# Fitting an antibody to a nucleotidyltransferase domain protein

How does a binder cover greasy side chains without stranding the charges beside them? That is the problem at this site on a nucleotidyltransferase domain-containing protein from Mucilaginibacter, where helices and loops mix leucines with acidic and basic residues. All structures and binding outcomes here are computed, not measured.

Target: MITAFNLIRETLHHNSDITGPISAFAFGSATRPDTKPNDMDLLIVYHEAWQPELIRQLLRDIHLPIHLIFMLPDEQIETNFIALQECIALEF

Starting antibody Fv: VH: QVQLVQSGAEVKKPGASVKVSCKASGYDFTYYAMHWVRQAPGQGLEWMGETLHGNRPPTYNEKFKGKATMTRDTSTSTAYMELSSLRSEDTAVYYCTIGLLGITAGGYWGQGTLVTVSS VL: DIVMTQTPLSLSVTPGQPASISCRSSQSFLSPAARLLFEWYLQKPGQSPKLLIYKLSKRASGVPDRFSGSGSGTGFTLKISRVEAEDVGVYYCFQNFFDPRTFGGGTKLEIK

Folding the sequences together gives this model.
Amino acid sequence: MITAFNLIRETLHHNSDITGPISAFAFGSATRPDTKPNDMDLLIVYHEAWQPELIRQLLRDIHLPIHLIFMLPDEQIETNFIALQECIALEF
Amino acid sequence: QVQLVQSGAEVKKPGASVKVSCKASGYDFTYYAMHWVRQAPGQGLEWMGETLHGNRPPTYNEKFKGKATMTRDTSTSTAYMELSSLRSEDTAVYYCTIGLLGITAGGYWGQGTLVTVSS
Amino acid sequence: DIVMTQTPLSLSVTPGQPASISCRSSQSFLSPAARLLFEWYLQKPGQSPKLLIYKLSKRASGVPDRFSGSGSGTGFTLKISRVEAEDVGVYYCFQNFFDPRTFGGGTKLEIK
Repeated sequence: MITAFNLIRETLHHNSDITGPISAFAFGSATRPDTKPNDMDLLIVYHEAWQPELIRQLLRDIHLPIHLIFMLPDEQIETNFIALQECIALEF
Repeated sequence: QVQLVQSGAEVKKPGASVKVSCKASGYDFTYYAMHWVRQAPGQGLEWMGETLHGNRPPTYNEKFKGKATMTRDTSTSTAYMELSSLRSEDTAVYYCTIGLLGITAGGYWGQGTLVTVSS
Repeated sequence: DIVMTQTPLSLSVTPGQPASISCRSSQSFLSPAARLLFEWYLQKPGQSPKLLIYKLSKRASGVPDRFSGSGSGTGFTLKISRVEAEDVGVYYCFQNFFDPRTFGGGTKLEIK
């Protein structure tokens, strides 16, 4: 069985040639190994203004609702979001 | 092997309804959207919409809202498209299709279902 | 709705000669991202459509390297460097970014 996180990772991996450089992180209740999430919280750290639009379209068919947050590197540093939300990096 | 097998051809009278099925195998049905595509005789392809698993409602091409109803049955790995209030211009081949890893609409296609509406 | 206009409507090609099929989108302000979700399909006589090109220029599995796709702005092109008899059918472009997703009207390729 493919989890929704694995499907997201595979989709981003398969499309890395067109997304450009990004970093992806999971957070929220869905990051716990013993949970069955009803939705997904995902942070994308991006670099170019066109990337959020493409990433939303690439992930539109994932079967769970995805709450996407997009941050520039400076915004992530200023908010300390990764640390404060205990984000887990999605390697892809 | 990914396979999409559709129900057989149907002949209907105007005003009736028809439900086309598309049985999927060779992939996890619950993780991918199913798309429906129409081809009227001698004409091109039209995207009709998609069904999603879970709490996400189907997305319809506005042209087919009210005409088509798209549903899924995960226990049988089968997608359905029902056409209501059939008219002669609904005569077409109807295809189901899925995309590769969620990035295309049409990596794998069913064989098509001819629906003929005649008075 | 994005209208995808294909030209020519049909072409007749001698085996071994090149062919070129154009597809033009009605929206002049497509984002760079929208161009990347662009596909070509071939429907051979009596068959279901099959994916040829996705992500603008990538060949699907089993598609010969004589097929290539390109595009910029609102114009997109499928090229066949040397047409073979098995290439007969109707070619469709497809934009997979905006809803409703839309096909072009089709281009019929025949062997002369």

Numbering runs sequentially along each chain. Each step mutates the running best, initially this starting design, and is compared with it.

## Step 1

Problem: What does light Asn96Tyr do to predicted affinity?

Solution: It lowers it. In CDR-L3, Asn96 hydrogen-bonds to target Arg60 through both backbone and side chain. The variant has no reliable pose, so we can only infer that a ring fits poorly where the small amide sits.

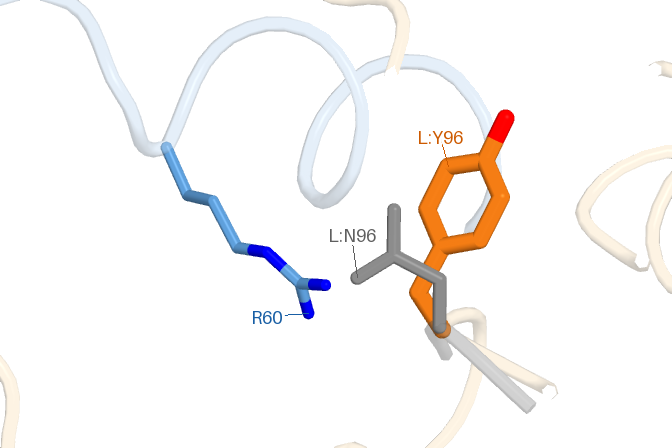
Light Asn96Tyr beside target Arg60, with the old side chain gray, the new one orange and target residues blue. Dashes in these pictures mark polar contacts in a single prediction; some don't hold up in repeat predictions, and the text doesn't count them.

## Step 2

Problem: Would heavy Gly102Tyr with light Leu36Pro and Arg101Gln likely compromise the hold on the target?

Solution: Yes, the predicted loss is large. Gly102 in CDR-H3 grazes target Leu58 and Asp61, Leu36 in CDR-L1 rests on target Ile18, and Arg101 in CDR-L3 forms a salt bridge with target Asp61. No dependable pose emerges; crowding and the removed charge are both suspects.

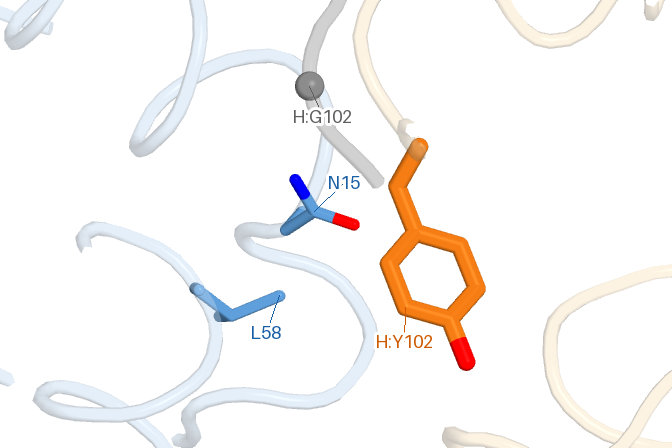
Heavy Gly102Tyr near target Asn15 and Leu58, with the variant overlaid on the earlier pose.

## Step 3

Problem: How does predicted affinity change with heavy Glu50Trp and Leu52Pro plus light Ser31Asn?

Solution: It falls. In CDR-H2, Glu50 lies near the like-charged target Asp61, which Leu52 contacts; light Ser31 brushes target Glu53. Removing a repulsion sounds helpful, but a bulky ring or a rigid proline may cost more. The new placement is uncertain.

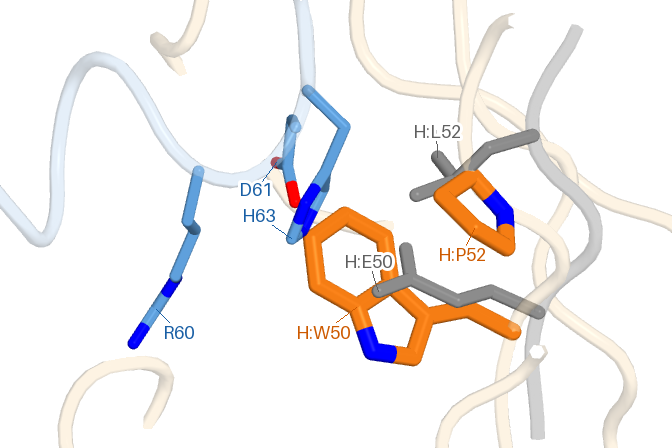
Heavy Glu50Trp and Leu52Pro near target Arg60, Asp61 and His63.

## Step 4

Problem: What does heavy Tyr31Leu do to predicted affinity?

Solution: Nothing meaningful. This CDR-H1 tyrosine touches target Ile2 and Leu7, while leucine keeps only Leu7. A smaller hydrophobe apparently suffices, but the running best stays.

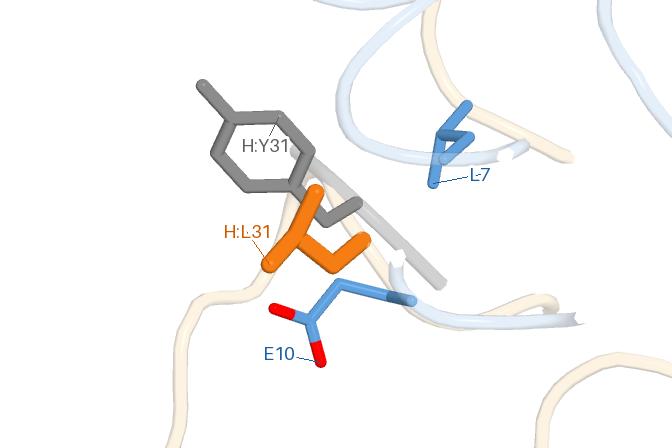
Heavy Tyr31Leu near target Leu7 and Glu10, with the old binder overlaid on the new pose.

## Step 5

Problem: Would light Ala33Pro with Asn96Trp likely weaken the hold?

Solution: Yes, weaker binding is predicted. Ala33 in CDR-L1 lies against target Leu54, and Asn96 again gives up its amide beside target Arg60. The variant cannot be placed reliably, and although it echoes step 1, proline may share the blame.

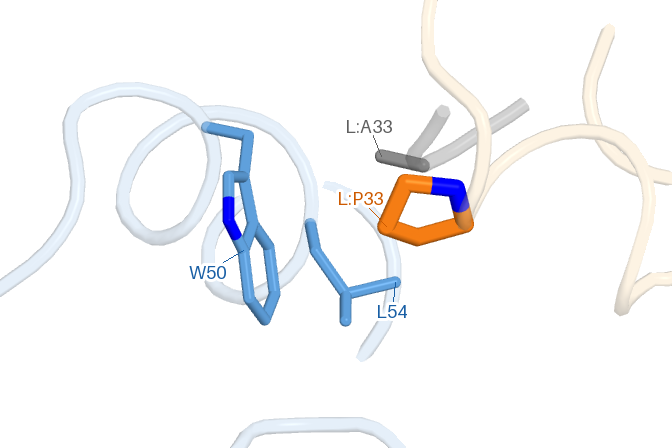
Light Ala33Pro near target Trp50 and Leu54.

## Step 6

Problem: How does predicted affinity change with heavy Tyr31Gln and Arg56His plus light Lys55Phe?

Solution: It falls sharply. Besides Tyr31's packing, this risks the hydrogen bonds from Arg56 in CDR-H2 to the backbone of target Arg60 and Ile62. Lys55 in CDR-L2 bonds to target His14, Asn15 and Asp17, polar work that phenylalanine cannot do. No trustworthy pose separates these effects.

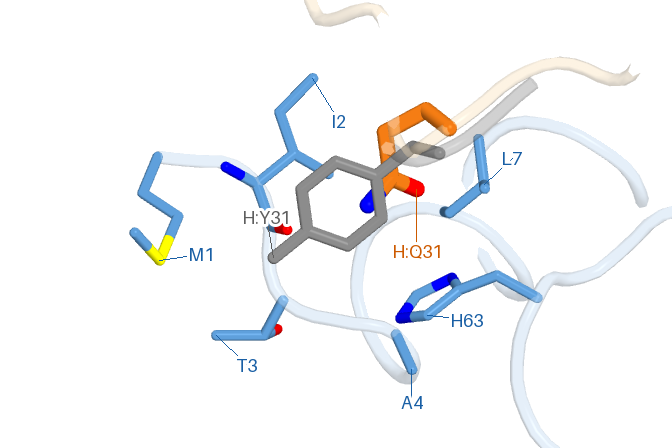
Heavy Tyr31Gln near target Ile2, Thr3 and Leu7, with the variant overlaid on the earlier pose.

## Step 7

Problem: What do heavy His53Leu, Arg56Pro and Gly102Glu do to predicted affinity?

Solution: They lower it, leaving the pose unresolved. His53 in CDR-H2 leans on target His63. Proline cannot donate Arg56's hydrogen bonds, and glutamate at 102 may bring unwelcome charge near target Asp61.

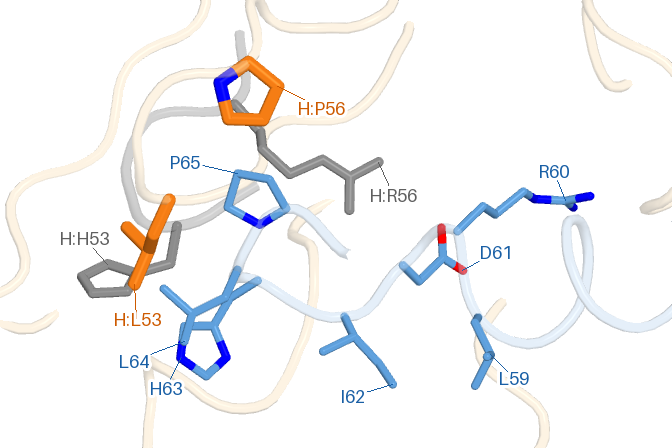
Heavy Arg56Pro and His53Leu along target Arg60, Asp61, Ile62 and His63.

## Step 8

Problem: Would heavy Leu52Phe with light Leu36Ala likely compromise the hold?

Solution: Unlikely; it is predicted to tighten, and this becomes the running best. Phe52 keeps the contact with target Asp61, while Ala36 touches target Leu54 as well as Ile18. Light Ala33 gains packing with target Glu53, and light Lys55 with target Asp17. Perhaps the smaller residue lets CDR-L1 settle closer, though neither mutation is tested alone.

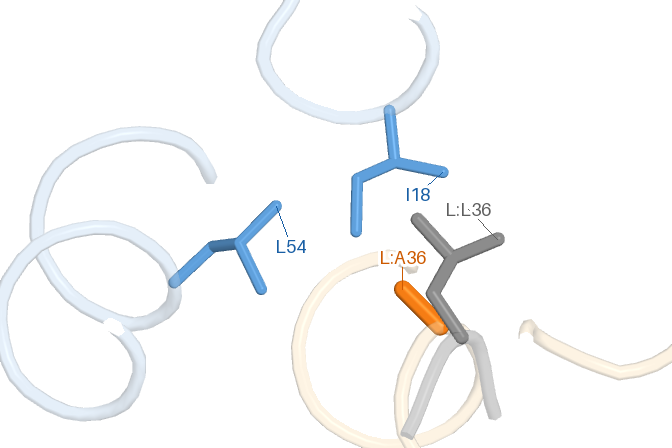
Light Leu36Ala near target Ile18 and Leu54.

## Step 9

Problem: How does predicted affinity change with heavy Glu50Tyr and light Arg101Tyr?

Solution: It drops steeply, with no credible pose. Both original residues sit near target Asp61, glutamate repelling it and arginine pairing with it. Two rings may crowd this spot while leaving the target's acid without its partner.

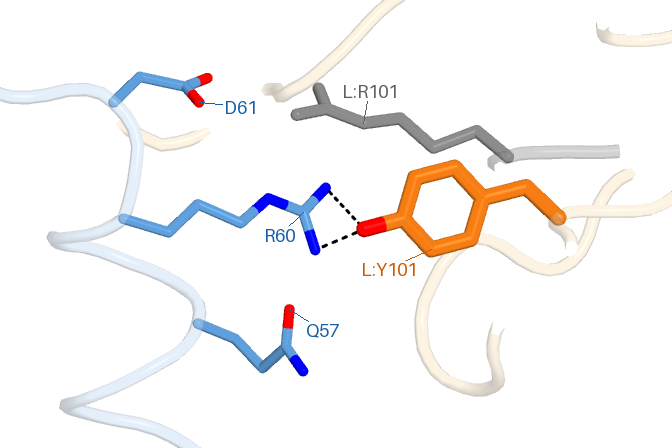
Light Arg101Tyr near target Gln57, Arg60 and Asp61.

## Step 10

Problem: What do heavy Ile103Asp and light Ser31Lys and Asn96Phe do to predicted affinity?

Solution: They lower it greatly. Ile103 in CDR-H3 covers target His14, Ser31 in CDR-L1 now hydrogen-bonds to target Glu53, and Asn96 holds target Arg60. The new contacts are unknown, but a ring at 96 once more accompanies a loss.

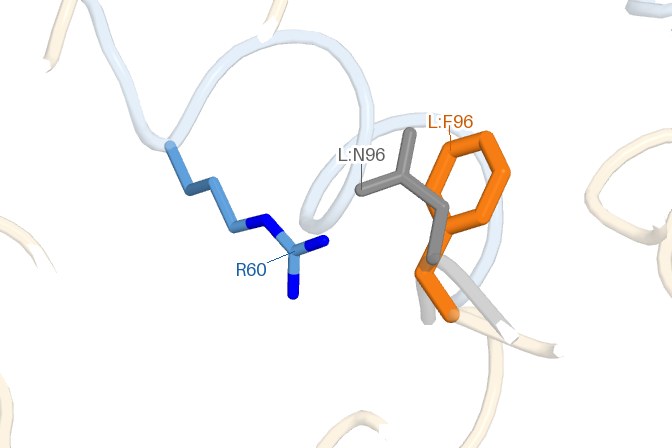
Light Asn96Phe beside target Arg60.

## Step 11

Problem: Would heavy Leu101Ala with light Leu37Val likely loosen the hold?

Solution: Yes, severely, by prediction. Leu101 in CDR-H3 contacts target Glu10 and His14, and its backbone bonds to target Asn15; Leu37 in CDR-L1 meets target Leu54. Shortening both may leave gaps, though no firm pose confirms it.

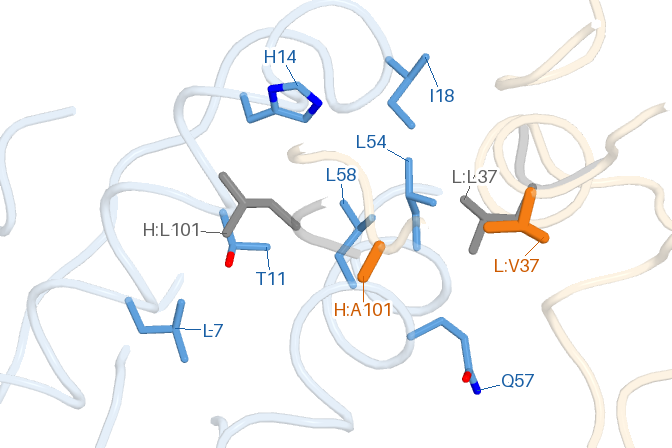
Heavy Leu101Ala and light Leu37Val near target His14, Leu54 and Leu58, with the variant overlaid on the earlier pose.

## Step 12

Problem: How does predicted affinity change with light Pro32Lys?

Solution: It rises, and the mutation joins the running best. Both residues lie against target Trp50 from CDR-L1. Lysine can suit an aromatic face and frees the backbone, yet the contacts do not explain the gain: heavy Leu101 actually loses target Glu10 and Asn15.

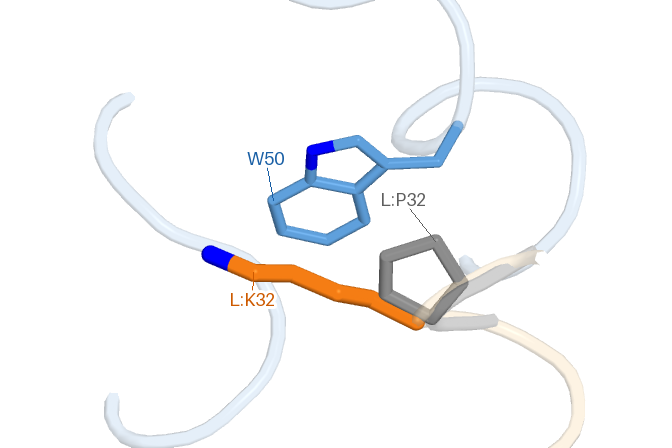
Light Pro32Lys beside target Trp50.

## Step 13

Problem: What do heavy Leu101Asp, Gly102Ala and Ala105Glu do to predicted affinity?

Solution: They raise it, and all are carried forward. In CDR-H3, Ala102 packs against target Leu58 and its backbone bonds to target Asn15. Glu105 hydrogen-bonds to target His14, where alanine made no lasting contact. Position 101 trades target His14 for target Asp61, despite the like charge.

Elsewhere, heavy Tyr31 and Ile103 engage target Glu10, heavy Phe52 reaches target His63, and heavy Ala33 leaves target Asp61. The new contacts plausibly outweigh the repulsion, but credit belongs to the set.

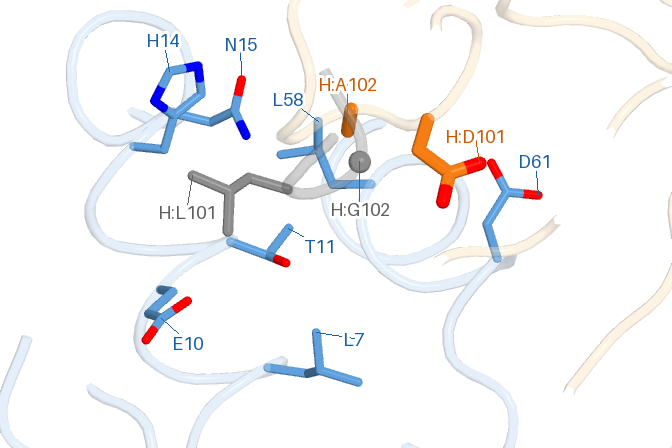
Heavy Gly102Ala and Leu101Asp near target His14, Asn15, Leu58 and Asp61.

## Step 14

Problem: Would light Leu37Phe likely compromise the hold?

Solution: Yes, predicted binding weakens. The ring leaves target Leu54 for target Gln57 and Leu58. Heavy Ala102 loses target Leu58 and Asn15, and heavy Tyr31 its bond to target Glu10, although heavy Thr30 gains a backbone bond to target His63. The ring seems to displace CDR-H3.

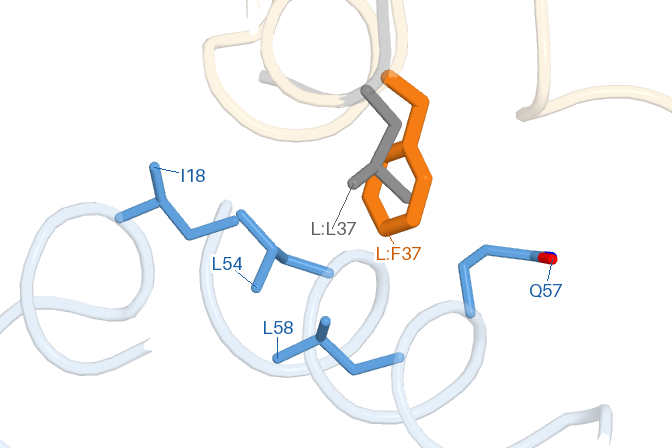
Light Leu37Phe near target Leu54, Gln57 and Leu58.

## Step 15

Problem: How does predicted affinity change with heavy His53Ser and Asn55Gly?

Solution: It holds steady, and the running best stands. Serine only skims target His63, and position 55 of CDR-H2 makes no persistent contact either way. His53's packing appears dispensable.

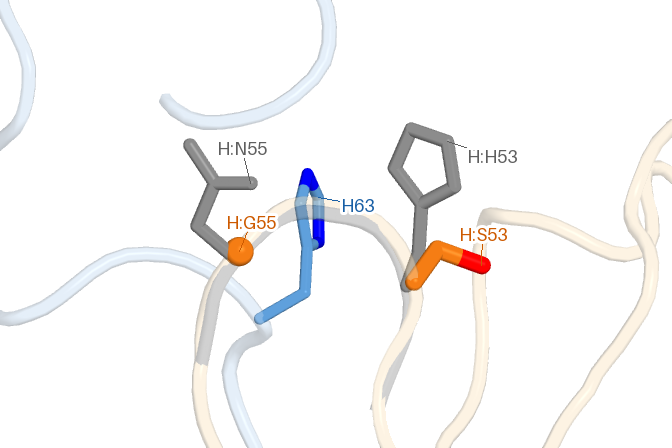
Heavy His53Ser and Asn55Gly near target His63.

## Step 16

Problem: What does light Ala33Thr do to predicted affinity?

Solution: It lowers it sharply. Threonine keeps target Leu54 but loses target Glu53. Light Ser31 also loses its bond to that glutamate, and light Ala36 leaves target Leu54. The branched side chain probably props CDR-L1 away from the helix.

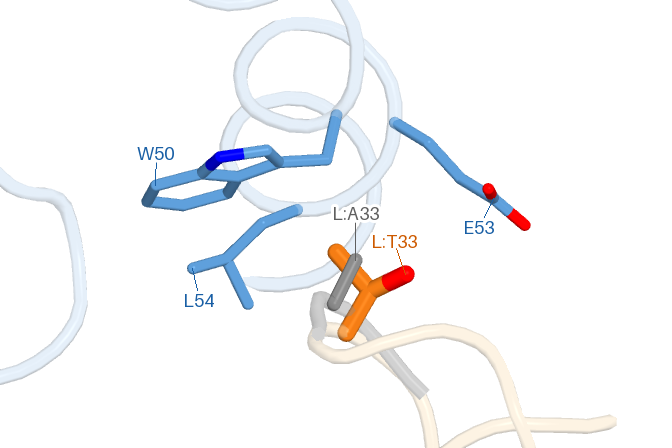
Light Ala33Thr near target Trp50, Glu53 and Leu54.

## What this target wants

The best design comes from step 13, carrying heavy Leu52Phe, Leu101Asp, Gly102Ala and Ala105Glu with light Pro32Lys and Leu36Ala. It is predicted to bind far better than the start, with moderate confidence in the modelled interface.

Final design: VH: QVQLVQSGAEVKKPGASVKVSCKASGYDFTYYAMHWVRQAPGQGLEWMGETFHGNRPPTYNEKFKGKATMTRDTSTSTAYMELSSLRSEDTAVYYCTIGLDAITEGGYWGQGTLVTVSS VL: DIVMTQTPLSLSVTPGQPASISCRSSQSFLSKAARALFEWYLQKPGQSPKLLIYKLSKRASGVPDRFSGSGSGTGFTLKISRVEAEDVGVYYCFQNFFDPRTFGGGTKLEIK

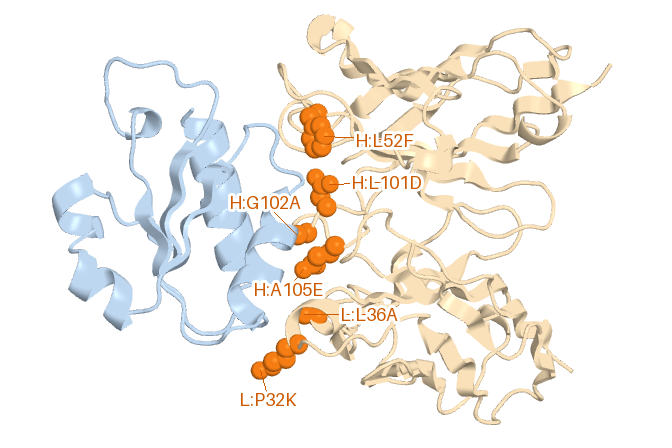
The final complex, with the target pale blue, the binder pale orange and side chains that differ from the start as orange spheres.

The predictions favor polar partners for the target's charges: light Asn96 and Asp99 at target Arg60, light Arg101 at target Asp61, and light Lys55 and Lys58 at target Asp17. Heavy Arg56 supplies hydrogen bonds to the target's backbone. Of these, only Asn96 is tested alone.

Around target Leu54 and Leu58, they favor close-fitting hydrophobes: alanine at light 33 and 36 and heavy 102, and leucine at light 37. Light Lys32 suits target Trp50, while heavy Ile103 and Glu105 attend target His14. Heavy 31 tolerates leucine, and heavy 53 and 55 tolerate smaller residues.

They disfavor rings at light 96 and 37, extra bulk at light 33, and combinations that strip away the basic residues facing the target.